# Stepwise changes to a minibinder against a DUF2732 domain-containing protein

The target is a DUF2732 domain-containing protein from Enterobacterales.

Target sequence: MPRMKIKELVAAAHAAAGKLPPAEASLMREVATRLDVTFAALTESMDQRMSLDAEINHLRQESVQ

Starting binder sequence: MAALLASLSSSSSSSSLVALLIYLIRVVMREARRQQMRRLRRALRRNRRSRRARRLIRRRIRLFLRQVRRRQRELFRIVIRAMRK

Predicted complex (target, then binder):
């Protein structure tokens, strides 16, 4: 199976929820929404990686001295 | 994945839904991990001449992978809790 982008997978899950009975649809939507939120949170961890770059540059300055 | 979703439409088996949800969680989390690890590995390459920088980057990798595992367990708990109903 070819690798799908995360947004495509989340959208497919939401579309599938529309074809499920109410209880199953609710669970599918909850998981799809949680995956979207989780991906955003992991991306925010990447933004905190910019702080990592600053820390690495500080270490380089210390090494020169 | 499209074929699996279509199968659910023609079958209302709850074990099919659970298998699909577990598969979906695994695929999305694996791709999210892969995307972020590419950036962290790039940072390792930029800093291969500094043991201190590489040590810091490897610490960040450990923390990130712990976060991935924690969030994946959280997602699996949602599915497992639903199975008990």
């Amino acid at each position: 199976m070819p690798r799908m982008k995360i947004k495509e997978l989340v959208a497919a899950a939401h579309a599938a929820a529309g074809k499920l009975p109410p209880a199953e649809a609710s669970l599918m939507r909850e998981v799809a929404t949680r995956l979207d939120v989780t991906f955003a949170a992991l991306t925010e961890s990447m933004d905190q990686r910019m702080s990592l770059d600053a820390e690495i540059n500080h270490l380089r300055q210390e090494s020169v001295q | 994945m499209a074929a699996l979703l279509a199968s659910l439409s023609s079958s209302s088996s709850s074990s099919s839904l659970v298998a699909l949800l577990i598969y979906l969680i695994r695929v999305v989390m694996r791709e999210a991990r892969r995307q972020q690890m590419r950036r962290l590995r790039r940072a390792l390459r930029r800093n291969r001449r500094s043991r201190r920088a590489r040590r810091l980057i490897r610490r960040r990798i450990r923390l990130f992978l712990r976060q991935v595992r924690r969030r994946q367990r959280e997602l699996f708990r949602i599915v497992i809790r639903a199975m008990r109903k």

Every structure and outcome described here is a computed prediction, and none rests on a binding measurement.

## The target's C-terminal half and the patch around Phe39

Step 1 makes the binder changes Leu56Val and Ile78Gly, and the result is about level by the score with the starting design, which remains the incumbent. Val56 meets target Asp53, whereas leucine lay against Leu52 and Glu55. Gly78 gives up isoleucine's packing against target Glu30 and only grazes Arg34. Neither original side chain appears essential.

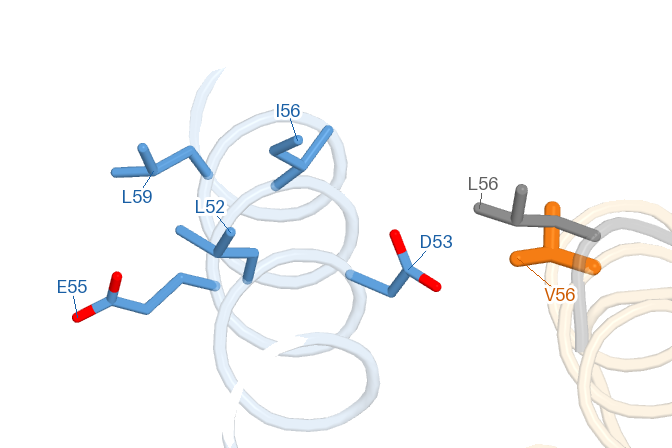
Leu56Val near target Leu52, Asp53 and Glu55, with the old side chain gray, the new one orange and target residues blue. Here and below, any dashes link polar atoms that lie close in one sampled model; the discussion ignores those that don't recur across predictions.

Step 2 combines Gln35Arg with Ala53Gly and is predicted to bind more tightly, so both changes enter the incumbent. Gln35 rested on target Phe39, while Arg35 reaches target Thr43, although it also approaches the like charge of Arg3. Gly53 loses alanine's contact with target Ile56. Binder Ile25, Val28 and Met29 gain contacts with target Leu35, Phe39 and Leu42, respectively. This hydrophobic packing may outweigh the contacts lost elsewhere, but neither change can be credited alone.

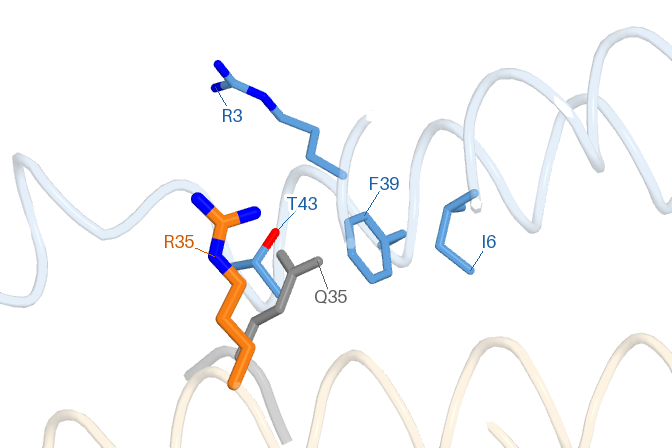
Gln35Arg with target Arg3, Ile6, Phe39 and Thr43.

In step 3, Asn47Thr and Arg60Glu leave predicted binding about the same and are not kept. Thr47 lacks asparagine's contact with target Ile56. Binder Arg60 had a hydrogen bond to target Ser51 and a salt bridge to Glu55; Glu60 pairs with target Arg49 instead and still touches Leu52. With both charges available on this surface, one ion pair may simply substitute for another.

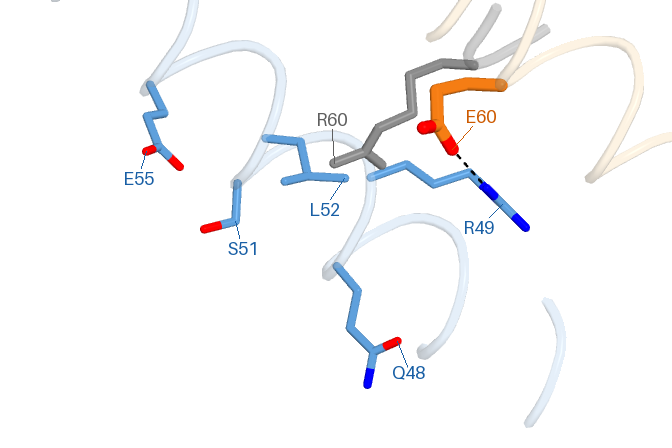
Arg60Glu with target Arg49, Ser51, Leu52 and Glu55.

Step 4, comprising Met29Ser, Gln36Ser and Arg46Leu, is far inferior by the score and is discarded. Ser29 loses methionine's packing against target Thr38 and Leu42. Binder Gln36 and Arg46 made only marginal contacts; Ser36 makes no lasting one, and Leu46 finds target Ala54. The binder shifts, and its Glu31 and Ala32 leave target Phe39. Loss of central hydrophobic packing is a plausible cause, though no single change is isolated.

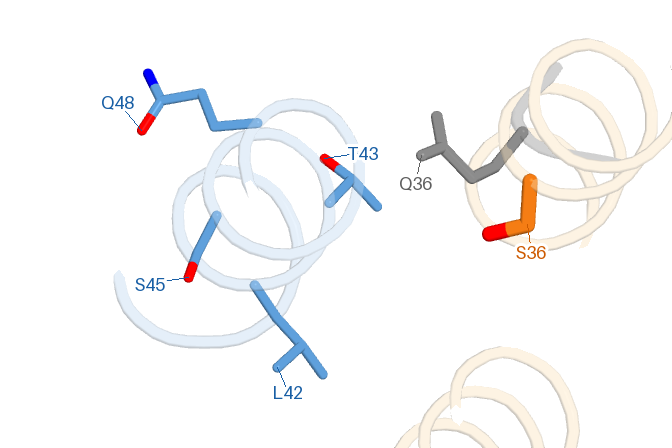
Gln36Ser with target Leu42, Thr43 and Ser45.

Step 5 introduces Arg35Tyr and Arg52Ile, with no clear difference by the score, and the incumbent stands. Tyr35 keeps the contact with target Thr43, adds Pro2 and removes the positive charge near Arg3. Ile52 loses arginine's contact with target Leu59. Gains and losses may cancel, and binder position 35 does not seem to require a charge.

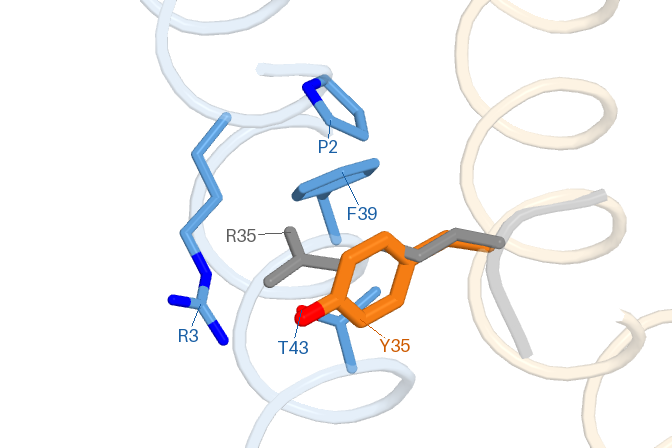
Arg35Tyr with target Pro2, Arg3, Phe39 and Thr43.

## The helical face from target Glu24 to Leu42

With Leu21Asn, Arg52Tyr and Ile78Asp, the step 6 design is predicted to bind more weakly and is dropped. Binder Leu21 sat against target Leu27, Met28 and Val31, a nonpolar patch that the polar Asn21 only skims. Tyr52 loses target Leu59, and Asp78 exchanges packing for a salt bridge with target Arg34. Since binder positions 52 and 78 tolerate other replacements, Asn21 is the likeliest liability, although a cost from Asp78 cannot be excluded.

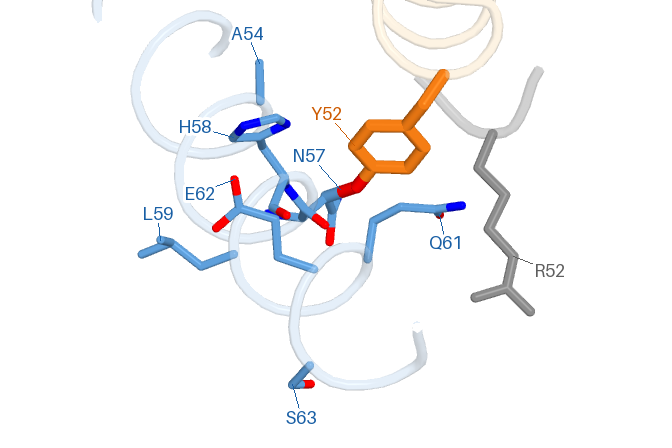
Arg52Tyr with target His58, Leu59 and Glu62.

Step 7 pairs Leu21Thr with Arg52Phe and roughly matches the incumbent by the score, without replacing it. Thr21 retains leucine's contacts with target Leu27, Met28 and Val31, perhaps because its methyl group offers nonpolar surface that asparagine lacks. Phe52 loses target Leu59, again suggesting that this contact contributes little.

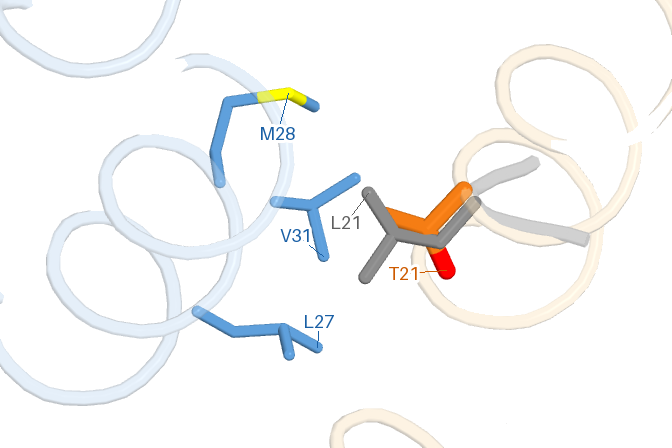
Leu21Thr with target Leu27, Met28 and Val31.

In step 8, Leu8Val, Leu17Lys and Ala32Met give a design predicted to bind far more weakly, and none is retained. Val8 firms up a faint contact with target Leu20, and Lys17 adds a salt bridge to the existing contact with target Glu24. Binder Ala32 fitted against target Phe39 and Leu42; methionine also reaches Ile6, Leu35 and Thr38. The binder moves, separating its Ile25 from target Leu35 and its Val28 from target Ile6. Despite the added contacts, methionine may be too bulky for a site where the helices approach closely.

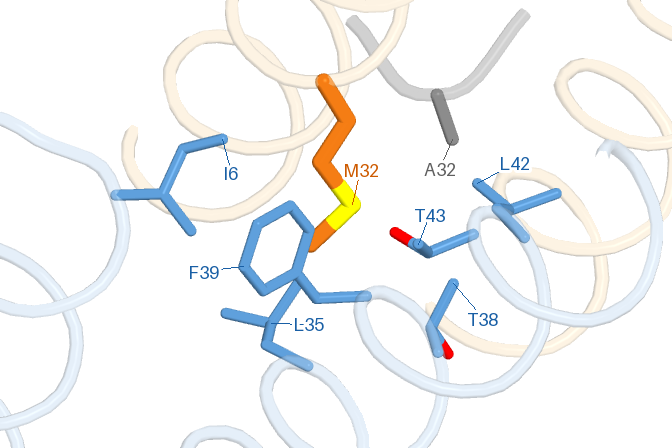
Ala32Met with target Ile6, Leu35, Thr38, Phe39 and Leu42.

## The surface from target Arg34 to Asp53

Step 9 brings together Val28Thr, Leu56Arg and Arg60Glu; the design is superior by the score and becomes the incumbent. Thr28, similar in shape to valine, keeps target Ile6 and Leu35 but loses Phe39. Arg56 trades leucine's contacts with target Glu55 and Leu59 for packing against Ile56 and a salt bridge to Asp53, despite the target's nearby Arg60. Binder position 60 again switches its salt bridge from target Glu55 to Arg49. The binder also repositions, and its Glu31 pairs with target Arg3.

Better charge matching is a reasonable explanation. Arg60Glu brings no net gain in step 3, so any benefit from it probably depends on the accompanying changes.

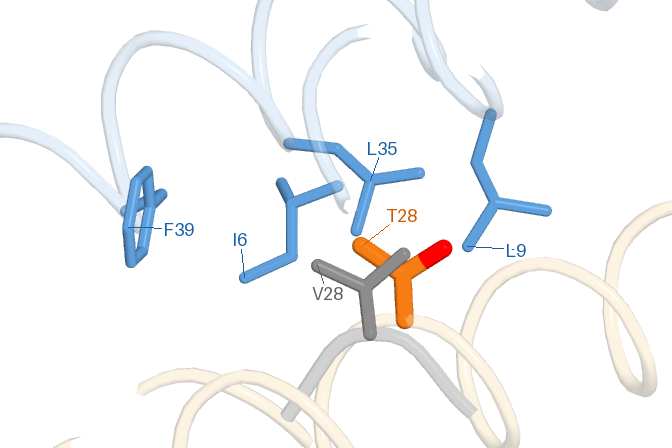
Val28Thr with target Ile6, Leu9, Leu35 and Phe39.

Gln67Glu and Met83Leu, in step 10, leave predicted binding essentially unchanged and are not adopted. Glu67 keeps glutamine's contact with target Leu42 and adds a salt bridge to Arg49, while neither side chain at binder position 83 engages the target. Target Arg49 already pairs with binder Glu60, which may limit the value of another acid.

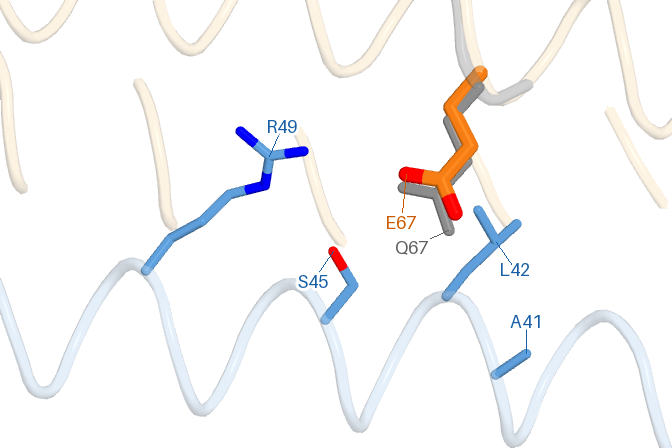
Gln67Glu with target Ala41, Leu42, Ser45 and Arg49.

Step 11 applies Ser11Gly, Leu17Ile and Arg39His, is inferior by the score, and is set aside. Binder position 11 stays clear of the target, and Ile17 keeps target Glu24 while adding Leu20. Binder Arg39 lay along target Met46 and Met50 and formed a salt bridge with Asp47; the shorter, largely neutral histidine only brushes Asp47. That loss could explain the result, but binder Met1, Leu5 and Ser9 also lose contacts.

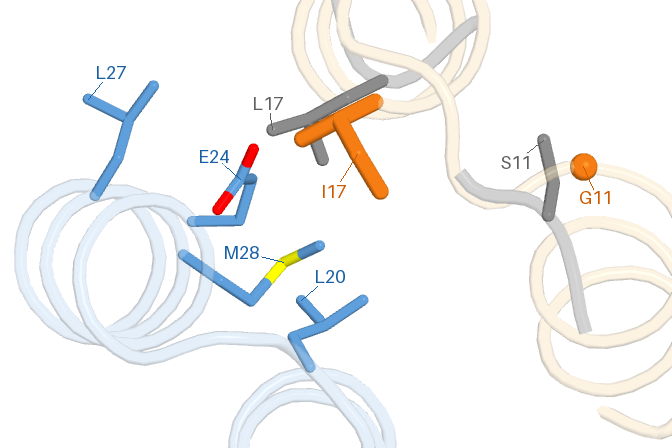
Leu17Ile and Ser11Gly with target Leu20, Glu24, Leu27 and Met28.

Step 12, with Ser9Asn and Gln67Glu, is about even by the score, so the incumbent is kept. Asn9 loses serine's contact with target Lys19, and Glu67 again holds target Leu42 while pairing with Arg49. As in step 10, the extra salt bridge brings no evident advantage.

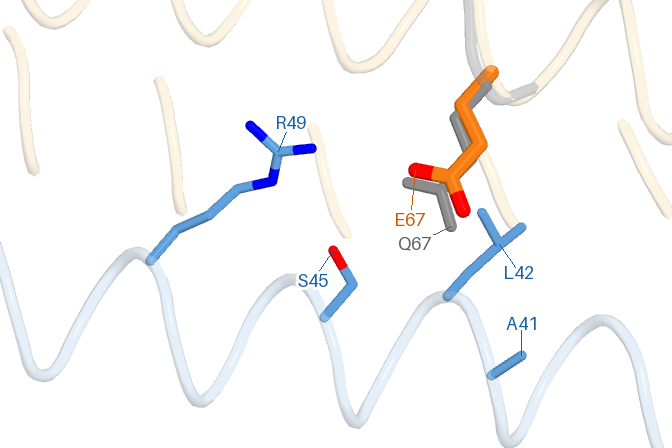
Gln67Glu beside target Leu42, Ser45 and Arg49.

In step 13, Gln67Glu and Leu75His yield a design predicted to bind about as tightly as the incumbent, which stays. Here Glu67 forms no salt bridge and loosens its contact with target Leu42. His75 preserves leucine's packing against target Arg34 and Leu35 and adds a hydrogen bond to Thr38. That bond may be offset by lost packing, including that of binder Val68 against target Leu42.

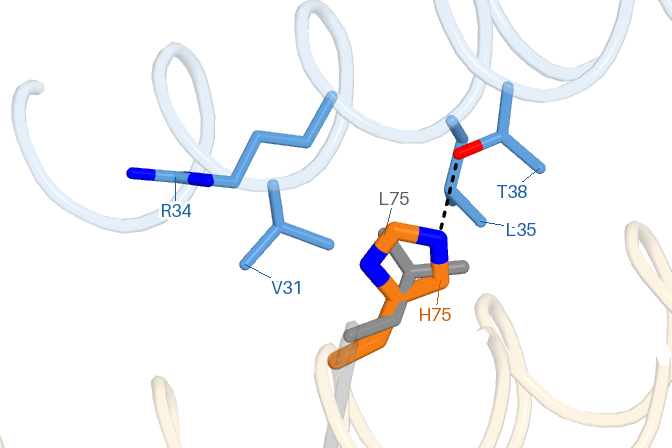
Leu75His with target Val31, Arg34, Leu35 and Thr38.

Step 14 joins Arg39His to Leu75His, is predicted to bind more weakly, and is not carried forward. His75 still lies against target Arg34 and Leu35 and also touches Thr38. His39 loses arginine's salt bridge and methionine packing, leaving only glancing contact with target Asp47 and Met50. Because His75 is tolerated in step 13 and His39 also features in step 11, the evidence points toward the loss of Arg39.

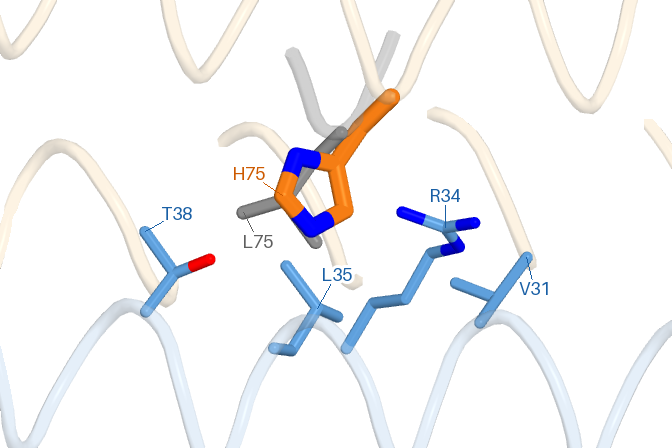
Leu75His beside target Arg34, Leu35 and Thr38.

## The target's N-terminal segment and central helical face

Met1Leu, Leu21Val and Leu24Arg make up step 15, which is far inferior by the score and is rejected. In the incumbent, binder Met1 touches target Met4 and Leu9, binder Leu21 covers the patch around target Met28, and binder Leu24 meets target Leu9 and Leu35. The variant cannot be placed reliably on the target, so its contacts are unknown. A charged arginine among leucines is chemically the most suspect change, but this remains an inference.

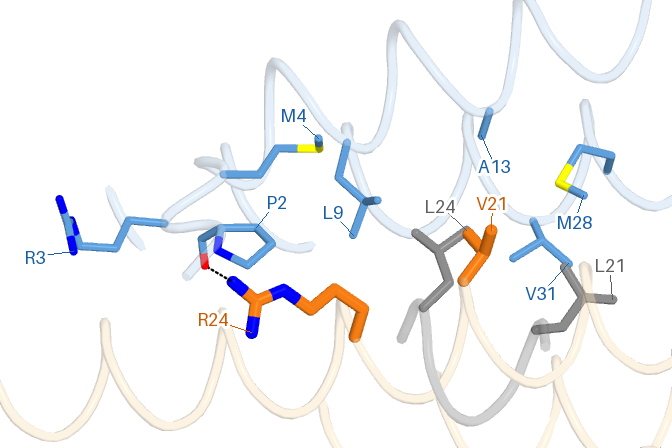
Leu24Arg and Leu21Val with target Met4, Leu9, Met28 and Val31.

Step 16 makes Ser14Lys and Arg71His, and the design is predicted to bind more weakly, leaving the incumbent in place. Binder position 14 has no persistent contact before or after. His71 keeps arginine's contact with target Thr38 and adds Leu42. The contacts do not explain the decline.

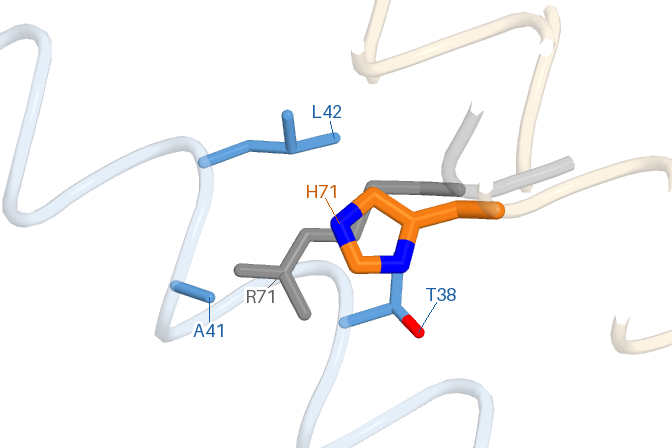
Arg71His with target Thr38, Ala41 and Leu42.

In step 17, Ser9Thr, Gln67Lys and Arg81Glu are together far inferior by the score and are discarded. Thr9 loosens the contact with target Lys19, Lys67 still rests on target Leu42, and binder position 81 remains outside the interface. Elsewhere, binder Arg39 leaves target Met46 and Met50, and binder Arg46 loses its salt bridge to target Asp53. A positive charge near target Arg49 might disturb this network, but the lysine is not tested alone.

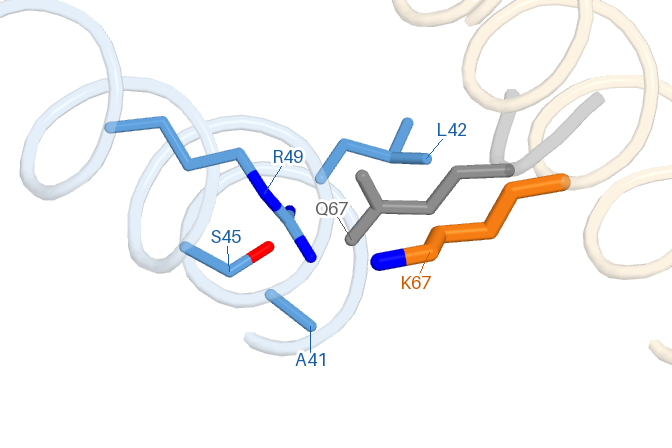
Gln67Lys with target Ala41, Leu42, Ser45 and Arg49.

The step 18 design, carrying Arg39Gln and Gln67Met, is predicted to bind more weakly and is not kept. Met67 maintains the contact with target Leu42. Gln39, like histidine, scarcely reaches target Asp47 and Met50 and loses Met46. The recurring pattern suggests that both the length and the charge of Arg39 matter.

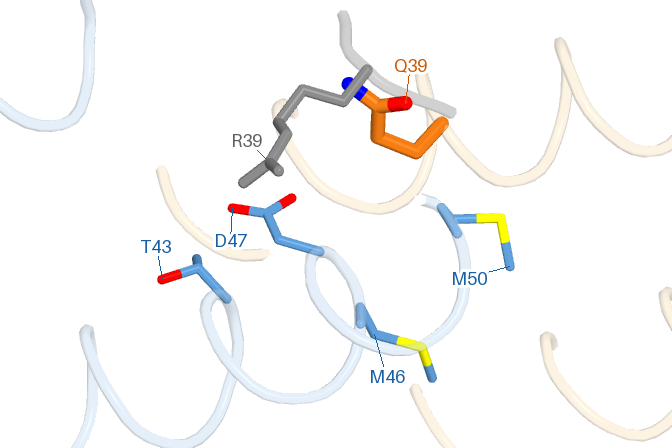
Arg39Gln with target Thr43, Met46, Asp47 and Met50.

Step 19 combines Thr28Leu, Glu31Phe and Gln36His and is inferior by the score, so the incumbent holds. Leu28 keeps target Leu35 and exchanges Ile6 for Leu9 and Phe39. Phe31 still touches target Ile6 but forfeits the salt bridge to Arg3. His36 lies against target Leu42, Thr43 and Met46 without glutamine's hydrogen bond to Thr43. The added packing apparently fails to replace these polar interactions.

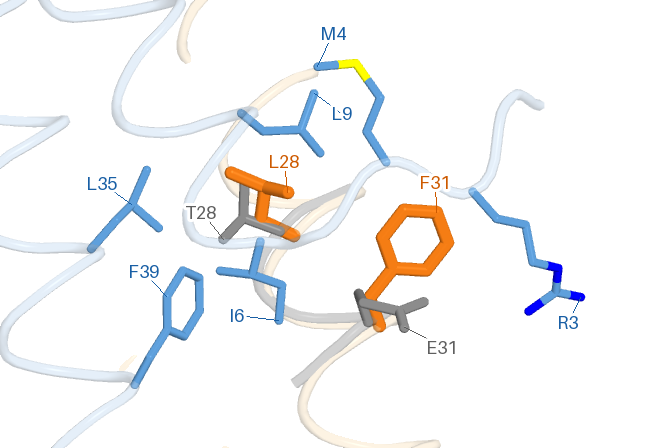
Thr28Leu and Glu31Phe with target Arg3, Ile6, Leu9, Leu35 and Phe39.

## The whole interface

The best design is the one from step 9, carrying Val28Thr, Gln35Arg, Ala53Gly, Leu56Arg and Arg60Glu. It is predicted to bind far more tightly than the starting design, and its interface is modelled with confidence.

Final binder sequence: MAALLASLSSSSSSSSLVALLIYLIRVTMREARRRQMRRLRRALRRNRRSRRGRRRIRREIRLFLRQVRRRQRELFRIVIRAMRK

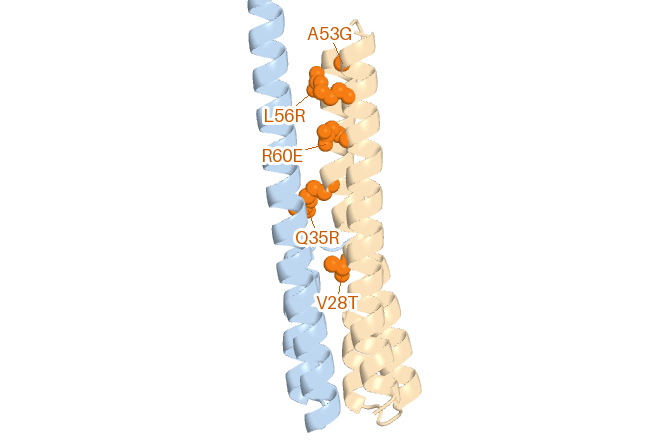
The final complex, with the target pale blue, the binder pale orange and side chains that differ from the start as orange spheres.

The predictions favor a largely nonpolar core flanked by matched charges, although each positional preference is inferred from changes made in groups. In the core, binder Leu21, Leu24, Ile25 and Met29 cover target Leu9 and the face from Leu27 to Thr38, with threonine tolerated at binder position 21. Compact side chains, as in binder Thr28 and Ala32, appear to suit the region of target Ile6, Leu35 and Phe39.

Among the polar positions, the best-supported preference is for binder Arg39, whose long chain meets target Met46 and Met50 while its charge pairs with Asp47. The favored design also matches binder Glu31 with target Arg3, binder Glu60 with target Arg49, and binder Arg46 and Arg56 with target Asp53, while binder Gln36 forms a hydrogen bond to target Thr43. Binder positions 35, 52, 75 and 78 allow some variation, and an acid at 67 adds no evident benefit.

The predictions disfavor designs that replace Arg39 with histidine or glutamine, shrink Met29 to serine, enlarge Ala32 to methionine, or place asparagine at 21, arginine at 24 or lysine at 67. They also weigh against trading the polar bonds of binder Glu31 and Gln36 for additional packing.